# Substitutions in a nanobody against a DUF2185 protein

The target was a bacterial DUF2185 domain-containing protein. Its site combined hydrophobic and aromatic side chains on several strands with an adjoining loop, nearby helical residues and the acidic C-terminal tail.

Target sequence: MLRRVTKLNSERRKDDSWPFRDPPEVAVFISKKILSGEEWIYCVTHDADDGAWQFHPASGFISEDDVSIVSLRTVYQLDPSIESLVDLPLGHMAWRETQRNSWEIQKNET

Starting nanobody: DVQLVESGGGVVQPGGSLRLSCVASGYISFIFYVGWYRQAPGKEREKVAHITGFLNIKYADSAKGRFTISRDESKNTVYLQMNSLRPEDTAAYYCRARQPPSRDSYWGQGTLVTVSS

Structure prediction before any mutation:
Amino acid sequence: MLRRVTKLNSERRKDDSWPFRDPPEVAVFISKKILSGEEWIYCVTHDADDGAWQFHPASGFISEDDVSIVSLRTVYQLDPSIESLVDLPLGHMAWRETQRNSWEIQKNET
Amino acid sequence: DVQLVESGGGVVQPGGSLRLSCVASGYISFIFYVGWYRQAPGKEREKVAHITGFLNIKYADSAKGRFTISRDESKNTVYLQMNSLRPEDTAAYYCRARQPPSRDSYWGQGTLVTVSS
Repeated sequence: MLRRVTKLNSERRKDDSWPFRDPPEVAVFISKKILSGEEWIYCVTHDADDGAWQFHPASGFISEDDVSIVSLRTVYQLDPSIESLVDLPLGHMAWRETQRNSWEIQKNET
Repeated sequence: DVQLVESGGGVVQPGGSLRLSCVASGYISFIFYVGWYRQAPGKEREKVAHITGFLNIKYADSAKGRFTISRDESKNTVYLQMNSLRPEDTAAYYCRARQPPSRDSYWGQGTLVTVSS
């Protein structure tokens, strides 16, 4: 049995500390290409209208057939680097040139 | 930089239909905003419709129920289907897009729509 009977501090801390203000179960929009591993998260938006999070690859115009709805927890488990974006304000987006780069933030003015 | 070229304008009778296209080319990263605007002679440019993100579509009141914005990723194209056209829809129609890293909008040069008998 593996189970470490008393969880390690790091595991317990991980389980106890959810980094976003949004609940882990909140629905978010993500590209199917990111979910499949074909693409990586290039751009994140935090929409002013409804507070939704969206996760996009570098793919030009968005295909409506490419959208999936998952929990924010699912996206965090897929790519923990989005933890850097917990303070991304409403109406802003973050993008990065490569998956290894830091996020660049800009206002999402329409 | 992305370049936007509109097409599909023309002269049509009231009650008619037109489909406008906006084709994006050049350097394309991720277009997080695309919209249609129009400017009638002597008037300010006004928004007609936009798409943000995956599914966030908004229409001006004047367009609701008559116009439909859509896109085709495979052709880097955004459309405005205009039905039940009226003389007051006469305007130059412009495509607007936004993508990182630019903090400014990209605009097409416009396509003219004339609705008259």

Residues are numbered sequentially along each chain, without an antibody scheme. All structures and binding changes came from computation rather than experiment.

In the starting model, the binder's CDR1 paired backbone to backbone with target Ser59 and Gly60, while framework side chains gathered around target Phe61. CDR2 set Phe54 against a largely hydrophobic patch, and CDR3 reached target Met93 and Trp95. Each mutant was compared with the baseline, the best design up to that point.

1. F54H, in CDR2, was predicted to be harmless, and the baseline stayed. Histidine kept the backbone hydrogen bond to target Gln54 and the packing against target Phe29 and Val67, but gave up the rest of phenylalanine's packing. A smaller flat ring apparently sufficed.

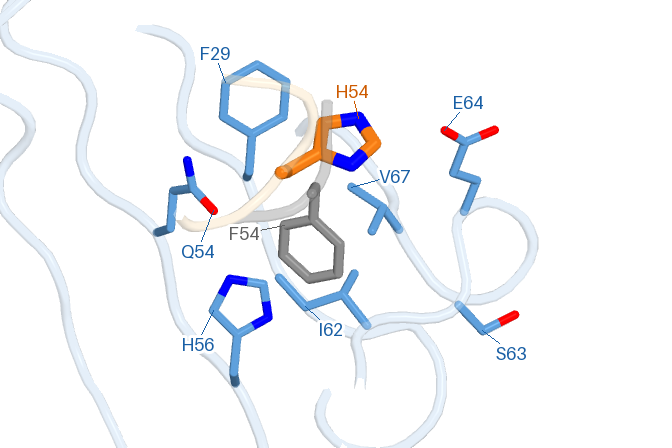
F54H, with the old side chain gray, the new one orange and target residues, including Phe29, Gln54 and Val67, blue. In every panel, a dashed line is a polar contact in that particular model; the text follows the consensus of the predictions, so the two can differ.

2. With F32N, in CDR1, computed binding went up, and this mutant became the baseline. Phenylalanine had rested on target Met93 and Asn108, which asparagine only grazed. Binder Arg96 gained a salt bridge to target Glu109, and binder Lys47 a hydrogen bond to the backbone of target Thr110, so the benefit may have come from resettling the tail.

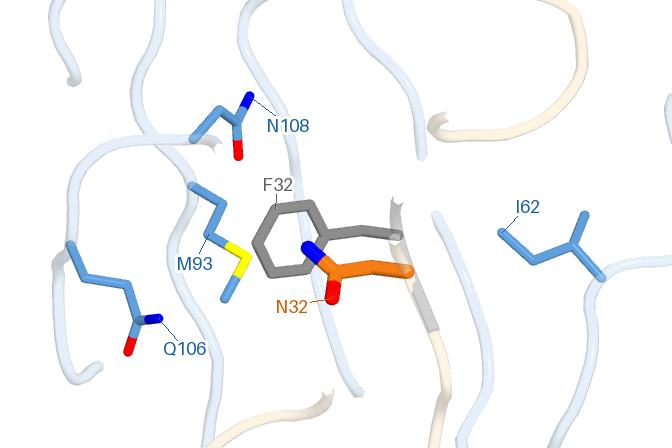
F32N beside target Ile62, Met93, Gln106 and Asn108.

3. I31E, in CDR1, was predicted to be severely damaging. Isoleucine had packed against target Phe61 while its backbone bonded to target Gly60; with glutamate, the nanobody could not be placed reliably. A charge was probably costly in this nonpolar setting.

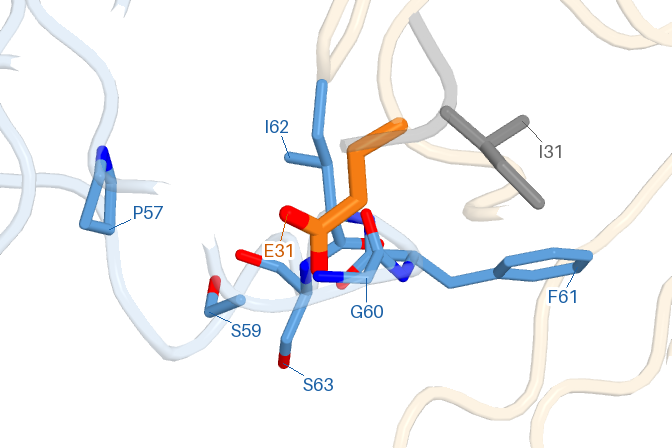
I31E laid onto the baseline pose, near target Gly60, Phe61 and Ile62.

4. Predicted affinity fell steeply with F54Y. Phenylalanine had nestled among target Phe29, Ile30, His56, Ile62 and Val67, whereas tyrosine yielded no dependable arrangement. Since histidine had been tolerated, the likely trouble was the extra length of a hydroxyl at the ring's tip, more than polarity itself.

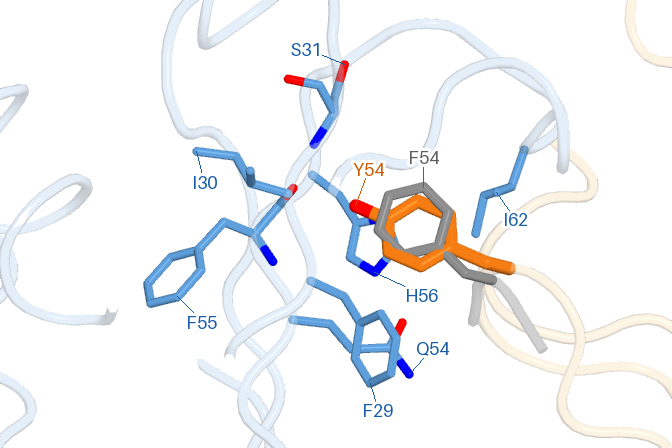
F54Y superimposed on the baseline pose, among target Phe29, Ile30, Ser31 and His56.

5. I31F was far inferior by the score. The nanobody shifted, phenylalanine found no lasting partner in place of target Gly60 and Phe61, and binder Ser29 lost its backbone bond to target Ser59. Hydrophobicity was evidently insufficient, and the ring may have been too bulky.

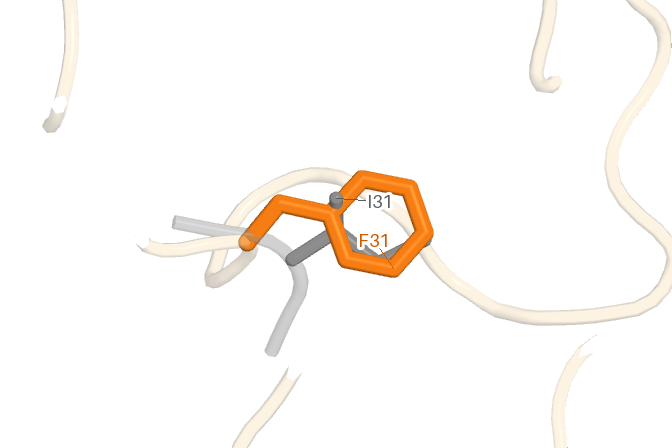
I31F with the old binder laid onto the new pose and no target residue close enough to draw.

6. I31L sent computed binding sharply down. No trustworthy complex emerged to preserve the contacts with target Gly60 and Phe61. Leucine matches isoleucine in size but branches one carbon farther out, which suggested that shape near the backbone mattered.

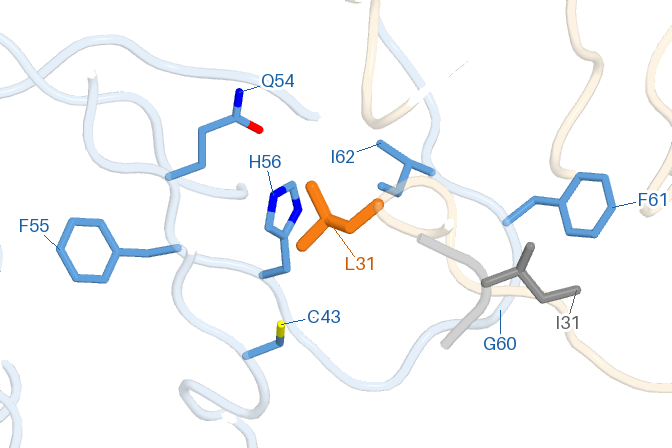
I31L laid onto the baseline pose, beside target His56, Gly60 and Phe61.

7. T52K/D104E left predicted affinity about level and was not carried forward. In CDR2, threonine had only brushed target Glu109, while lysine formed a salt bridge with target Asp49 and leaned on target Thr110. Binder Arg96 lost its own salt bridge, perhaps cancelling the gain. Neither acid at CDR3 position 104 engaged the target consistently.

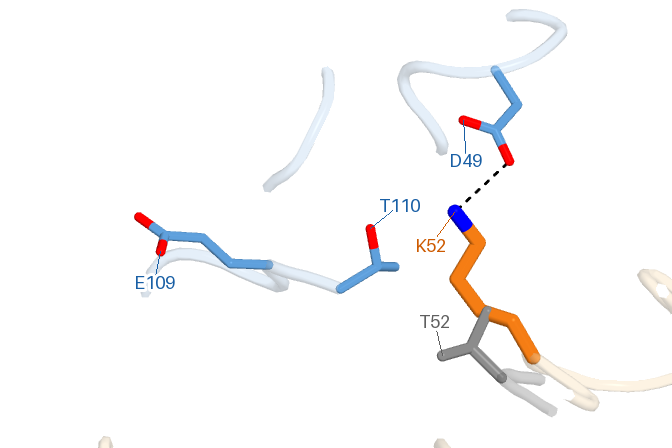
T52K with target Asp49, Glu109 and Thr110.

8. G53D, in CDR2, was predicted to be very harmful. Glycine had lain lightly against target Gln54, His56 and Ile62. Aspartate pressed on that glutamine and came close to target Asp47, while binder Phe54 lost its backbone hydrogen bond. Repulsion between the acids plausibly contributed.

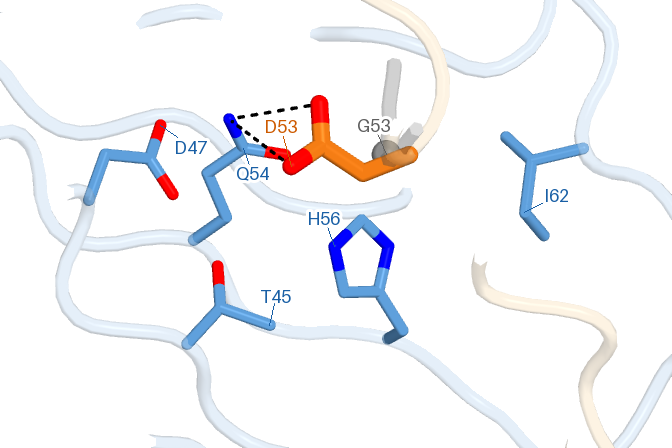
G53D near target Asp47, Gln54 and His56.

9. Computed binding dropped heavily with F30L/G53D. The nanobody docked differently, and leucine kept none of the packing that CDR1 Phe30 had made with target Tyr42, Cys43, His56 and Ile62. The aspartate merely skimmed target Gln54 and Phe61. Because G53D had fared so poorly alone, the effect of F30L remained unclear.

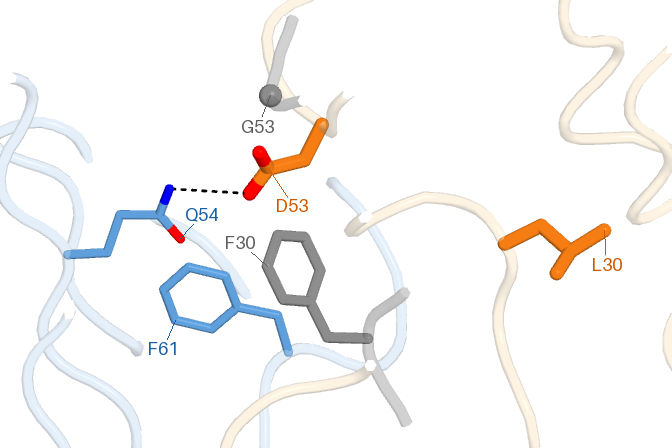
F30L/G53D with the old binder laid onto the new pose, near target Gln54 and Phe61.

10. S29R/T52K was predicted to be advantageous and became the baseline. In CDR1, arginine retained serine's backbone bonds to target Ser59 and Gly60, adding packing against target Tyr42 and a salt bridge to target Glu97. Lysine again lay against target Thr110. Arginine's long, positively tipped chain seemed well suited to an aromatic ring beside an acid, but neither substitution was tested alone, so the credit belonged to the pair.

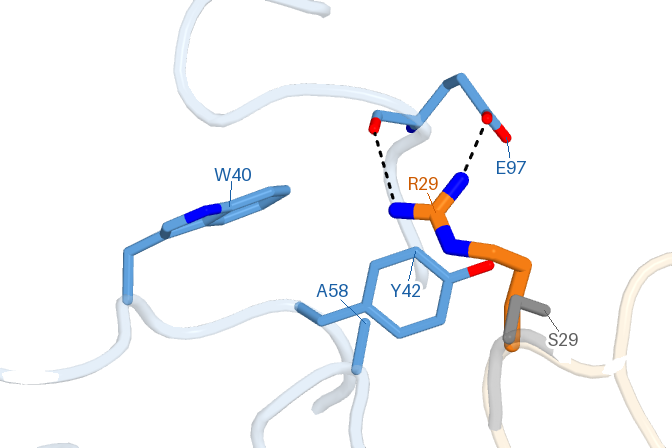
S29R with target Trp40, Tyr42, Ala58 and Glu97.

11. Predicted affinity fell with F54I/R98N. Isoleucine covered less of the hydrophobic patch, losing target Ile30, Ser31 and Ile62 along with the hydrogen bond to target Gln54. In CDR3, asparagine still touched target Glu109 but lacked arginine's bond to its backbone. Either loss could have been responsible.

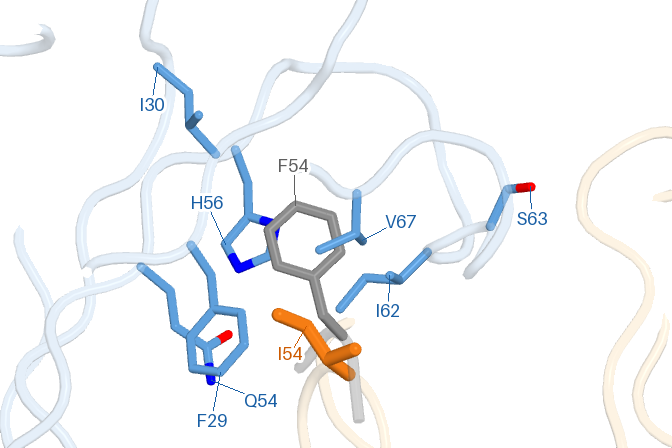
F54I among target Phe29, Gln54, His56 and Val67.

12. R29F/F54W was predicted to be highly damaging. The nanobody adopted another orientation in which neither new ring held a stable contact. Removing the salt bridge to target Glu97 or overfilling the patch around target Val67 might have caused this, but the two could not be separated.

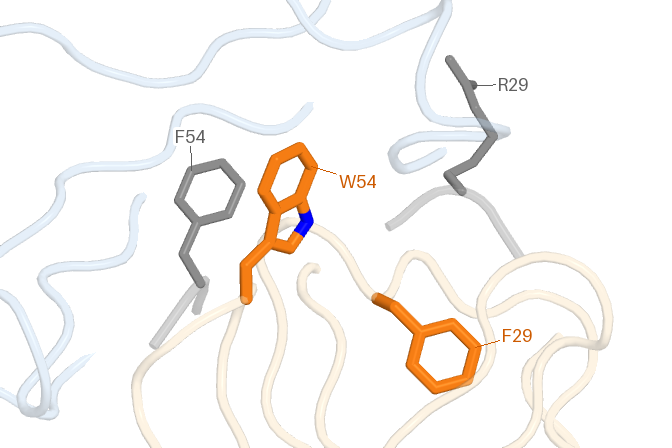
R29F/F54W with the old binder laid onto the new pose and no target residue within drawing range.

13. With G53T, computed binding went down markedly. Threonine added a hydrogen bond to target Gln54 where glycine had made only glancing contact, and binder Arg96 came off target Thr110. These modest changes did not explain so large a drop.

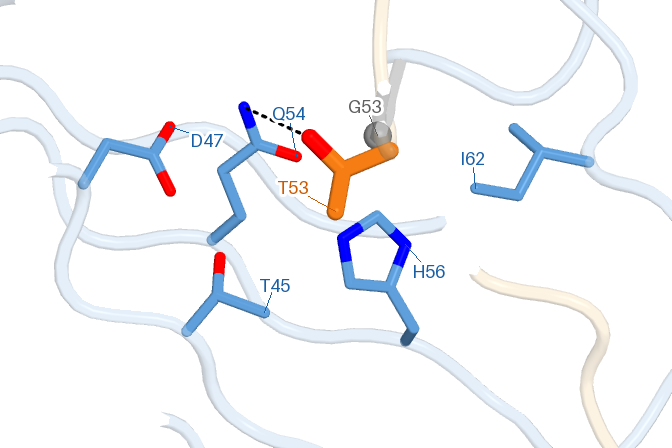
G53T beside target Thr45, Asp47, Gln54 and His56.

14. I28Y/R96Y proved greatly inferior by the score. CDR1 Ile28 had packed against target Gly60, but tyrosine scarcely reached target Ala58 and Ser59. The CDR3 tyrosine lost arginine's contact with target Thr110. Binder Arg29 also lost both backbone bonds to the target loop, suggesting that CDR1 had slipped, though neither substitution could be singled out.

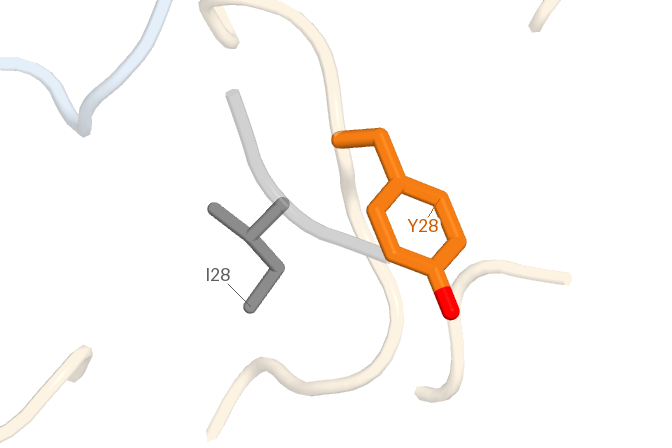
I28Y with the old binder laid onto the new pose and no target residue near enough to show.

15. I31T was predicted to be harmful. Threonine preserved the backbone bond to target Gly60 and the packing against target Phe61, although binder Lys58 lost its salt bridge to target Asp49. Sharing isoleucine's beta branch may explain why it cost less than glutamate, phenylalanine or leucine, while its smaller, more polar side chain probably packed less well than isoleucine's.

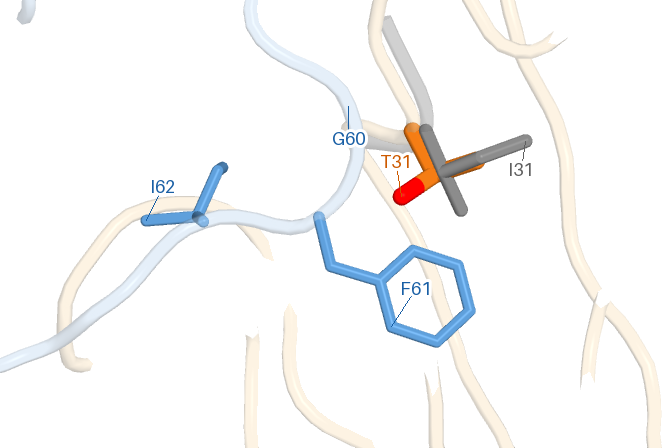
I31T against target Gly60, Phe61 and Ile62.

16. G53V was predicted to be tolerated, leaving the baseline in place. Valine packed against target His56, which glycine had only brushed, while CDR1 traded some contacts for others. As valine and threonine are similar in size, polarity seemed a likelier problem here than bulk.

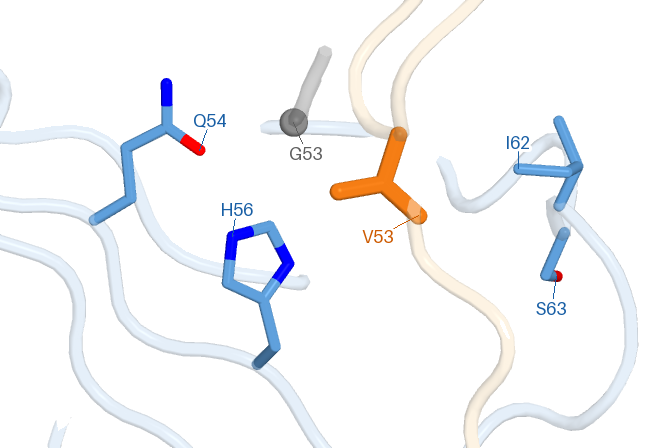
G53V near target Gln54, His56, Ile62 and Ser63.

The best design overall carried S29R/F32N/T52K. Its predicted binding was far better than that of the starting nanobody, and its interface was modelled with confidence.

Final nanobody: DVQLVESGGGVVQPGGSLRLSCVASGYIRFINYVGWYRQAPGKEREKVAHIKGFLNIKYADSAKGRFTISRDESKNTVYLQMNSLRPEDTAAYYCRARQPPSRDSYWGQGTLVTVSS

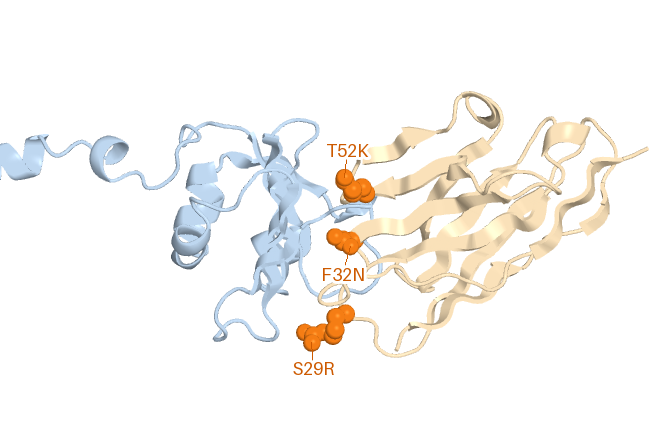
The whole final complex, with the target pale blue, the binder pale orange and the side chains changed by S29R/F32N/T52K as orange spheres.

The predictions favored a binder whose CDR1 backbone paired with target Ser59 and Gly60, with binder Ile31 and the framework enclosing target Phe61, and binder Phe30 lying against target Tyr42 and His56. Binder position 31 called for a hydrophobic, beta-branched side chain, and position 54 for a compact ring, phenylalanine or histidine. Asparagine was preferred to phenylalanine at binder position 32, and Arg29 and Lys52 were favored together, facing target Glu97 and the tail. Binder position 53 accepted glycine or valine. The choices to avoid were aspartate or threonine there, tyrosine at 54, and any tested replacement of Ile31, even leucine.